Biochemist: The target is the protein IorB3, and the binder is a nanobody.

Target sequence: MISLNHDPYNLIITGVGGQGNVISSRMIGNMLAAKGFKITIGETFGASQRGGSVMSHVRISSTATLSPQIPIHQAHMVVSLEPMETLRVLESYGNPSTGVICNTRPTHPIGVISGRLSYPTLAEMKRAINLVSERAWFFDATQMATEIGDPIFANIIMAGALAATGELPLDRQVFEQTLKSKFTPDKVKLNLTAFDQGHAMINNYQTKDLN

Starting nanobody: EVQLVESGGGLVQPGGSLRLSCAASGRTVSDLDLAWYRQAPGKGRELVAGITTSGYTFYADSVKGRFTISRDNAKNTLYLQMNSLRPEDTAVYYCVAKDEYYDDDDGDELVLGNYWGQGTLVTVSS

Backbone model:
């Protein structure tokens, strides 16, 4: 069995309701369970405002079934479809070693839409997220998904990106077999394209040093 | 290169107040993203508060309403005002700076220098 970088490994998946949450904690959990890991999943309302915020805690261990809630400041990775929700999660669950994969397309919560809350600029949010995490990857998964054919693929793109970090043994072949059991060959191909594009985004991601 | 020196730690009773300072050199504090982290004995480092170059501030849930992060550009200094202190606030407090240069053709990549001070001890005990 492949050893985990952390055991338990604490993963948070977050976004705003109505984003067609197709990165399901269940999909990622099933892929890891197929590798022999024990998976504990808890759905919680995040620290953000009411307005459809969604946060899934996914805890992965080789040996133990765990409490479904990740302890404060103990997240190892945050995968997010919304930049503001990313920062809110990091304020409660992040630490200096936390990794972040962040879709940069804002989905304003209800309070922002109604004018009750302000929303920082994307640049401000990126700076804040980088300040409070070890490593952050930013890209517009919504745009990539739309180019594939449907924004719903954004969640699959994010799963592919997570796989590419190497933090968890997310096996493309297990993903493909799961898709083949549920979908036509054309739909399998589209989902694999989405997964592979997310994977490539991380592998081709460049950090430039400033002198 | 950025250098950070914390000061102002000490022993304080529960309910008391303390102000930490972080003197920066090598760069202007208004050009840096700055944070306070803390590390309690036997525990990992955790975020306390942050302030970005534009002045956007954010706080860990455990300190919201009690702590205030600020900066003084004339003194090139970051501050943490800590009020209503509790024994669980006992920790070594670190000033952290990220020095940022943006040279990314796609506009999404930030290049970060990452600097930590040596820390200042805060003990909250009766």
């Amino acid at each position: 069995m492949i050893s985990l970088n952390h055991d338990p490994y604490n993963l948070i998946i977050t976004g705003v309701g109505g984003q067609g949450n197709v990165i399901s904690s269940r999909m990622i959990g099933n892929m890891l369970a197929a590798k022999g890991f024990k998976i504990t999943i808890g759905e919680t309302f995040g620290a953000s405002q009411r307005g459809g915020s969604v946060m899934s805690h996914v805890r992965i261990s080789s040996t133990a079934t765990l409490s479904p809630q990740i302890p404060i400041h103990q997240a190892h990775m945050v995968v997010s479809l919304e930049p503001m929700e990313t920062l809110r999660v990091l304020e409660s669950y992040g630490n200096p070693s936390t990794g972040v994969i962040c879709n940069t397309r804002p989905t304003h919560p209800i309070g922002v839409i109604s004018g009750r809350l302000s929303y920082p600029t994307l640049a401000e949010m990126k700076r804040a997220i980088n300040l409070v995490s070890e490593r952050a990857w930013f890209f517009d998964a919504t745009q990539m998904a739309t180019e594939i054919g449907d924004p719903i693929f954004a969640n699959i793109i994010m799963a592919g990106a997570l796989a590419a970090t190497g933090e968890l043994p997310l096996d493309r072949q297990v993903f493909e077999q799961t898709l083949k059991s549920k979908f036509t060959p054309d739909k399998v191909k589209l989902n694999l394209t989405a997964f592979d594009q997310g994977h490539a985004m991380i592998n081709n991601y460049q950090t430039k040093d400033l002198n | 290169e950025v250098q950070l020196v914390e000061s102002g730690g000490g022993l304080v009773q529960p309910g008391g107040s303390l102000r930490l300072s972080c003197a920066a050199s090598g760069r202007t504090v208004s050009d840096l993203d700055l944070a306070w982290y803390r590390q309690a004995p036997g525990k990992g480092r955790e975020l306390v508060a942050g302030i970005t170059t534009s002045g956007y501030t954010f706080y860990a849930d455990s300190v919201k309403g009690r702590f205030t992060i600020s900066r003084d550009n004339a003194k090139n200094t970051l501050y943490l005002q800590m009020n209503s202190l509790r024994p669980e606030d006992t920790a070594v407090y670190y000033c952290v700076a990220k020095d940022e240069y943006y040279d990314d053709d796609d506009g999404d990549e930030l290049v970060l220098g990452n600097y930590w001070g040596q820390g200042t001890l805060v003990t909250v005990s009766s």

Where is the site?

Structural biologist: It is a mostly helical surface around target L87, R127 and L131, bordered by loops and the C-terminal tail. Both chains are numbered sequentially, with no antibody scheme. All structures and outcomes here are computed, not measured.

Biochemist: The first step is S54A, in the binder's CDR2. Is binding stronger or weaker?

Structural biologist: Far weaker, by prediction. S54 hydrogen-bonds to target E124. Alanine lacks that hydroxyl, and the variant has no reliable placement. The start remains the parent sequence, the best so far, on which the next swap is made.

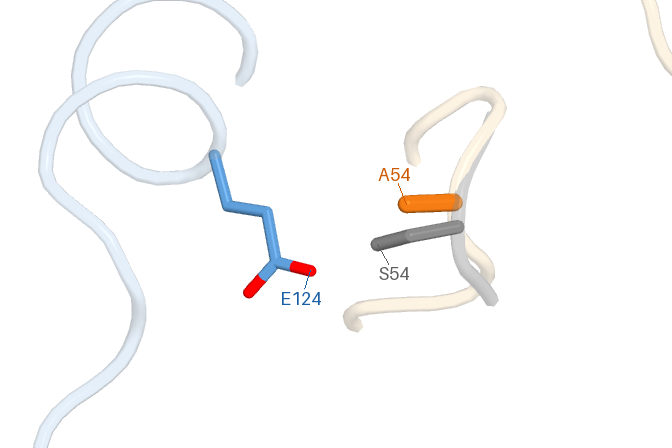
S54A beside target E124, with the old side chain gray, the new one orange and target residues blue. Only one of the repeated predictions is pictured each time, with dashes for its possible hydrogen bonds; only those that persist from model to model count as bonds in the text.

Biochemist: Does L110T, in CDR3, gain or lose affinity?

Structural biologist: It gains predicted affinity and becomes the parent sequence. L110 only grazes target T207, whereas threonine rests against target L210, which binder Y101 stops touching. A smaller, more polar residue may suit this tail.

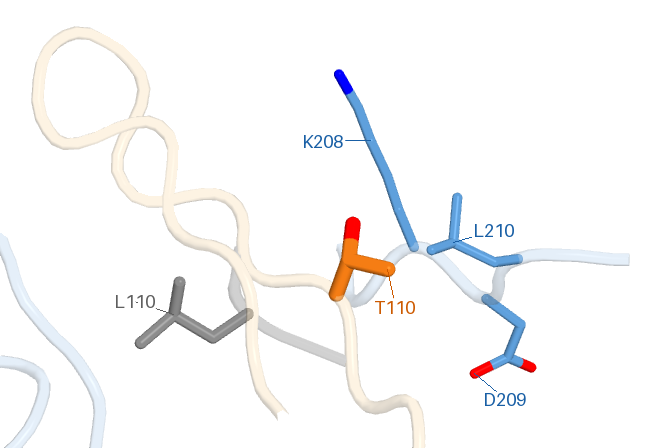
L110T near target K208, D209 and L210, with the old binder laid onto the new pose.

Biochemist: After G107M, also in CDR3, does the nanobody bind more or less avidly?

Structural biologist: Less avidly, as modelled, so glycine stays. Methionine keeps the backbone hydrogen bond to target Y205 and adds packing on target F139, M201 and Y205. Those contacts don't explain the loss; perhaps the loop needs glycine's flexibility.

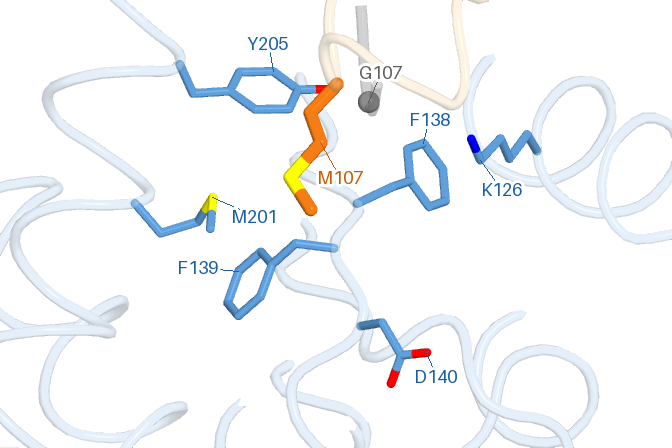
G107M with target K126, F139, M201 and Y205.

Biochemist: Does F58E, in CDR2, improve complementarity?

Structural biologist: No, predicted binding worsens greatly. F58 lies against target L87, E91, A128, L131 and V132, while the glutamate variant finds no convincing pose. A largely hydrophobic patch with an acidic edge probably resists negative charge.

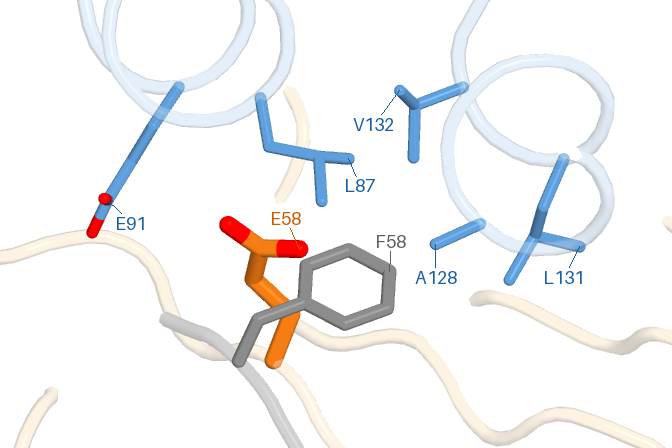
F58E among target L87, E91, A128, L131 and V132.

Biochemist: Stronger or weaker with D33G, in CDR1?

Structural biologist: Neither; predicted binding is about equal, and D33 stays. Glycine gives up a salt bridge to target R127 and most contact with target L131, and some packing elsewhere goes too. The bridge appears dispensable.

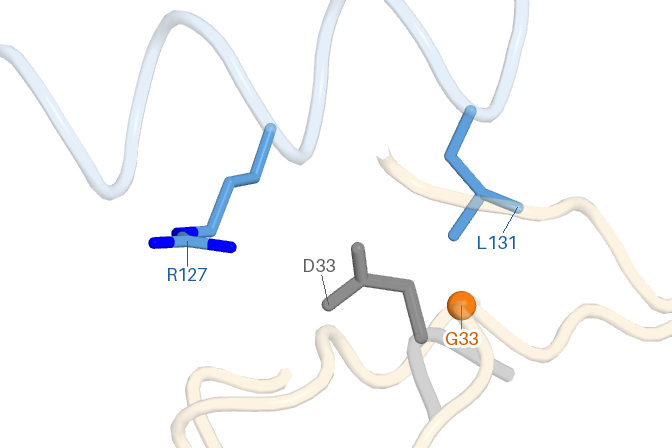
D33G beside target R127 and L131.

Biochemist: Does K98N, in CDR3, gain or lose affinity?

Structural biologist: It loses heavily in the prediction. K98 hydrogen-bonds to the backbone of target N130 and packs against that residue and L131. Asparagine is probably too short to do both, and the modelled docking becomes uncertain.

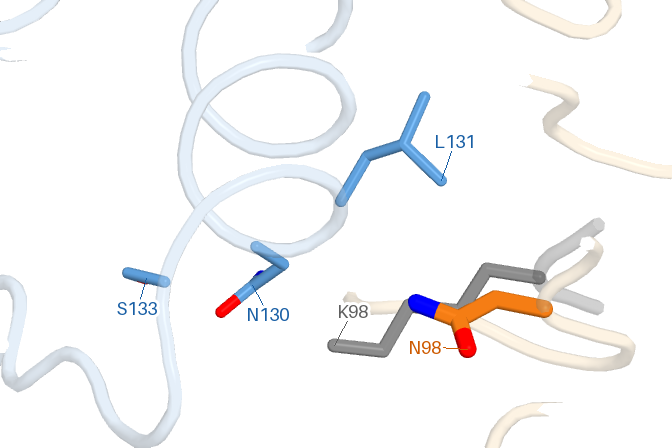
K98N with target N130, L131 and S133.

Biochemist: Is binding more or less avid after D105G, further along CDR3?

Structural biologist: Apparently neither; computed binding looks unchanged. Neither residue touches the target consistently. New contacts elsewhere, including binder Y56 on target E124, bring no clear benefit, so the parent sequence stands.

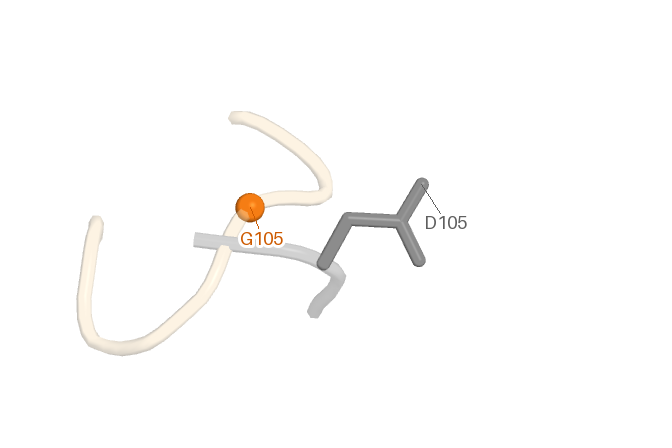
D105G, with no target residue close enough to be drawn.

Biochemist: Does E109L, in the same loop, improve the fit?

Structural biologist: Yes, predicted binding improves greatly. Glutamate hydrogen-bonds to target N130 and, backbone to backbone, K208. Leucine instead lies against target K126, R127 and N130, plausibly using the hydrocarbon stems of the lysine and arginine. Binder G107 gains a backbone hydrogen bond to target K126, and binder Y102 shifts from target R127 and N130 to A123. The parent sequence now carries E109L/L110T.

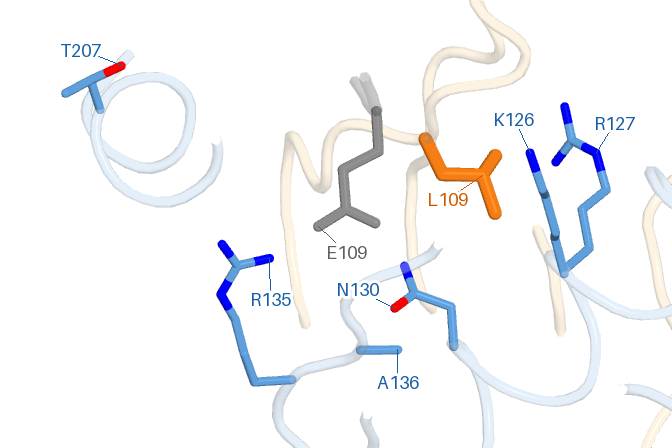
E109L with target K126, R127 and N130.

Biochemist: Does Y102I, in CDR3, make binding stronger or weaker?

Structural biologist: Neither; the two are predicted to be about equal. Both side chains touch target A123, suggesting the ring is optional. Tyrosine stays.

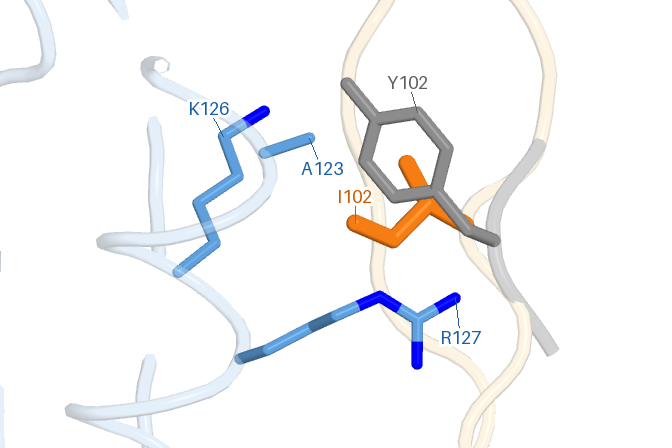
Y102I near target A123, K126 and R127.

Biochemist: Is affinity gained or lost with F58K?

Structural biologist: Much predicted affinity is lost. Phenylalanine covers target L87, A128, L131 and V132, whereas lysine leaves no dependable pose. Both charges fare badly here, which points to the cost of burying charge among hydrophobic residues.

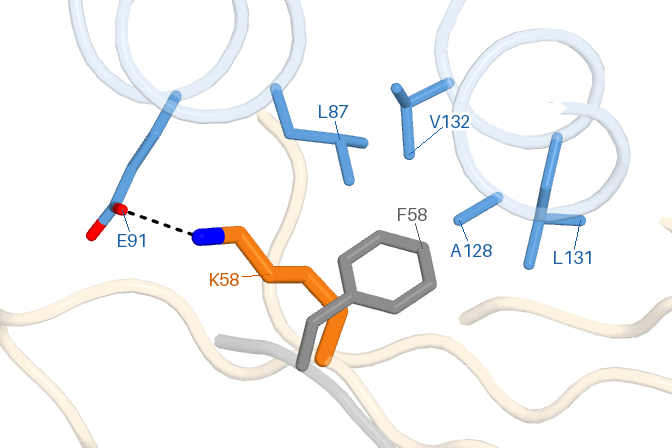
F58K among target L87, E91, A128, L131 and V132.

Biochemist: The next step repeats S54A on the current parent sequence. More or less avid?

Structural biologist: Less avid, the prediction says, though the drop is milder than before. Alanine still touches target E124 but cannot hydrogen-bond to it, and binder G107 and L109 lose their contacts with target K126. The hydroxyl seems to matter in both backgrounds, and serine stays.

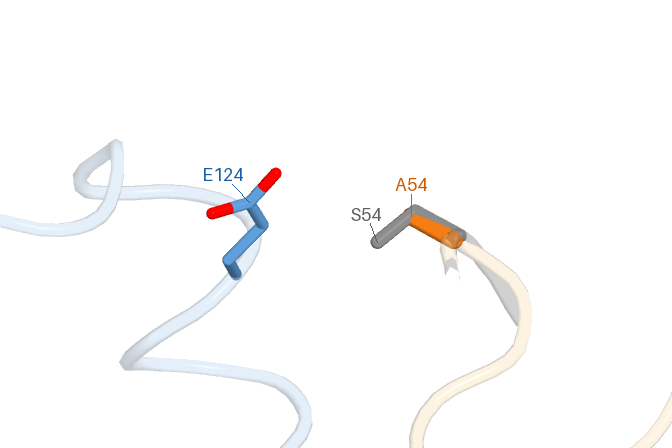
S54A beside target E124.

Biochemist: Does F58L improve complementarity?

Structural biologist: No, predicted binding is essentially unchanged, so F58 remains. Leucine keeps target V132 and touches E91, but loses L87, A128 and L131. Its hydrophobicity may suffice, perhaps helped by new hydrogen bonds from binder Y37 and D61 to the target's backbone.

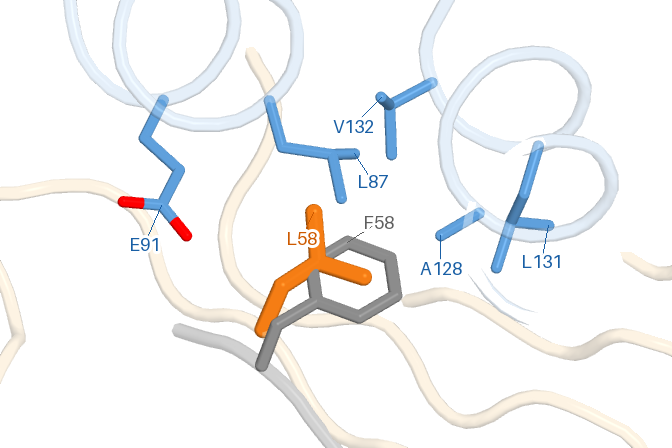
F58L among target L87, E91, A128, L131 and V132.

Biochemist: Stronger or weaker for Y56I, in CDR2?

Structural biologist: Far weaker, as computed. Y56 spans target L87, P120, E124 and A128, and with isoleucine the binder cannot be placed reliably. A short, branched side chain probably cannot cover what the flat ring does.

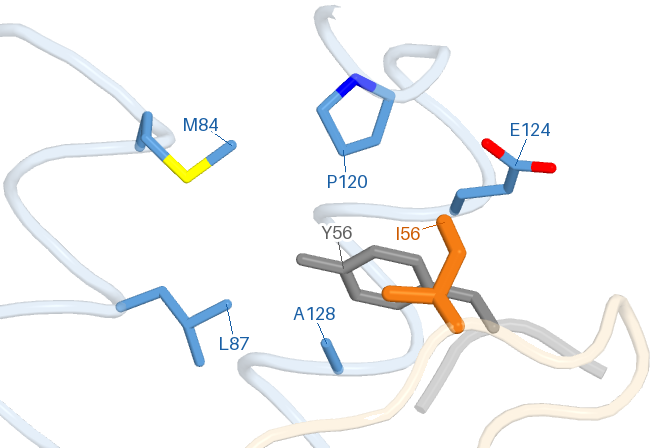
Y56I with target M84, L87, P120, E124 and A128.

Biochemist: Does T52V, also in CDR2, gain or lose affinity?

Structural biologist: It gains predicted affinity, and the swap joins the parent sequence. Both residues sit against target R127 and A128, and contacts elsewhere are lost, including binder D108's salt bridge to target K208. The contacts don't explain the gain, but a methyl may be easier to bury here than a hydroxyl.

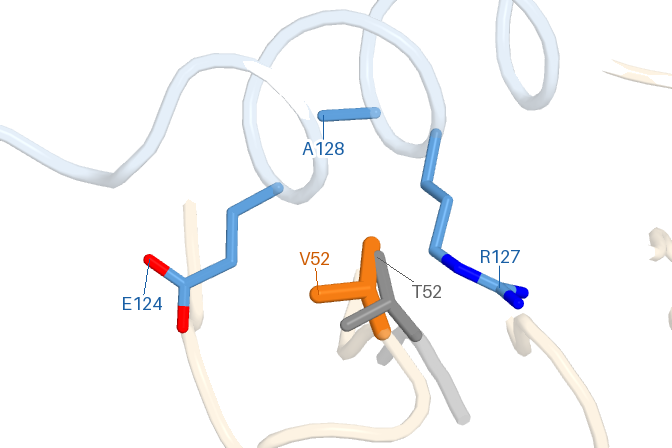
T52V beside target E124, R127 and A128.

Biochemist: After L112R, in CDR3, is binding more or less avid?

Structural biologist: Neither, in the prediction. Arginine gives up leucine's packing on target L210, while binder T53 gains a hydrogen bond to target R127. The swap is not kept.

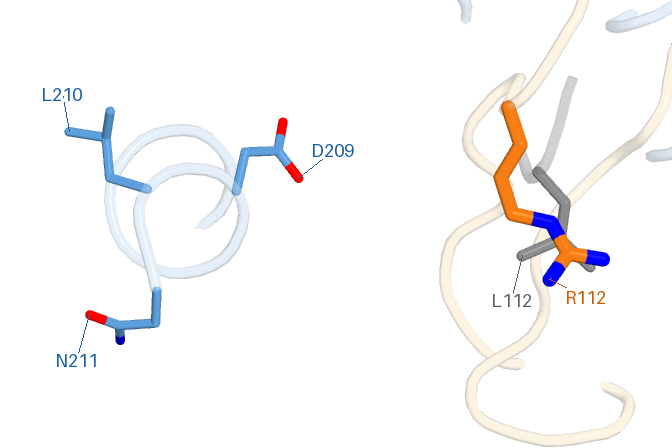
L112R near target D209, L210 and N211.

Biochemist: Does L112I fit any better?

Structural biologist: No, modelled binding is about the same, and leucine stays. Isoleucine only brushes target L210, so both swaps suggest that this contact contributes little.

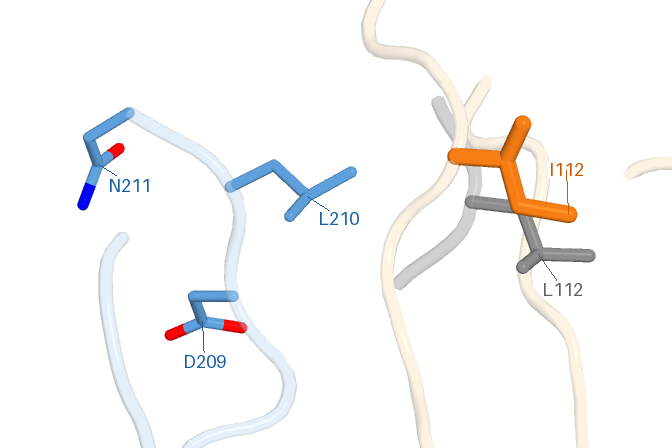
L112I near target D209, L210 and N211.

Biochemist: And Y56F: stronger or weaker?

Structural biologist: Neither; expected binding is about equal, so Y56 stays. Phenylalanine keeps the contacts with target L87, P120 and E124. Set beside Y56I, this suggests that the ring matters more than its hydroxyl.

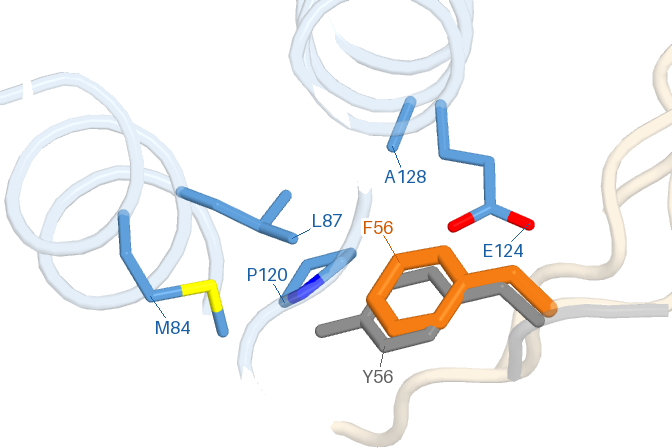
Y56F with target M84, L87, P120, E124 and A128.

Biochemist: Which variant ranks highest overall?

Structural biologist: T52V/E109L/L110T, which has a confidently modelled interface and is predicted to bind far better than the start.

Its sequence: EVQLVESGGGLVQPGGSLRLSCAASGRTVSDLDLAWYRQAPGKGRELVAGIVTSGYTFYADSVKGRFTISRDNAKNTLYLQMNSLRPEDTAVYYCVAKDEYYDDDDGDLTVLGNYWGQGTLVTVSS

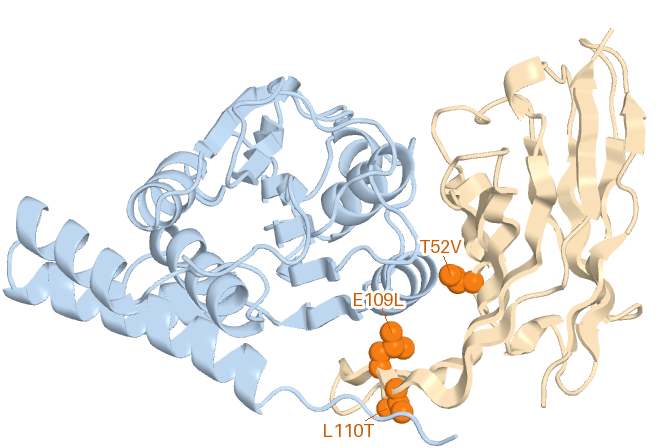
The final complex, target pale blue and binder pale orange, with the side chains changed by T52V/E109L/L110T as orange spheres.

Biochemist: So what does this target want from a binder?

Structural biologist: In CDR2, the predictions favor an aromatic ring at 56 and a hydrophobic residue at 58, facing the patch around target L87 and V132. They also favor serine at 54 for the hydrogen bond to target E124, and valine over threonine at 52.

In CDR3, they favor lysine at 98 reaching the target's backbone, glycine at 107, leucine at 109 against target K126 and R127, and threonine at 110 by the tail. Binder positions 33, 102, 105 and 112 tolerate the swaps tried, while framework contacts, such as binder K64's salt bridge to target E91, remain untested.

The predictions argue against charge at 58, losing the ring at 56 or the hydroxyl at 54, shortening 98 to asparagine, and putting a bulky methionine at 107.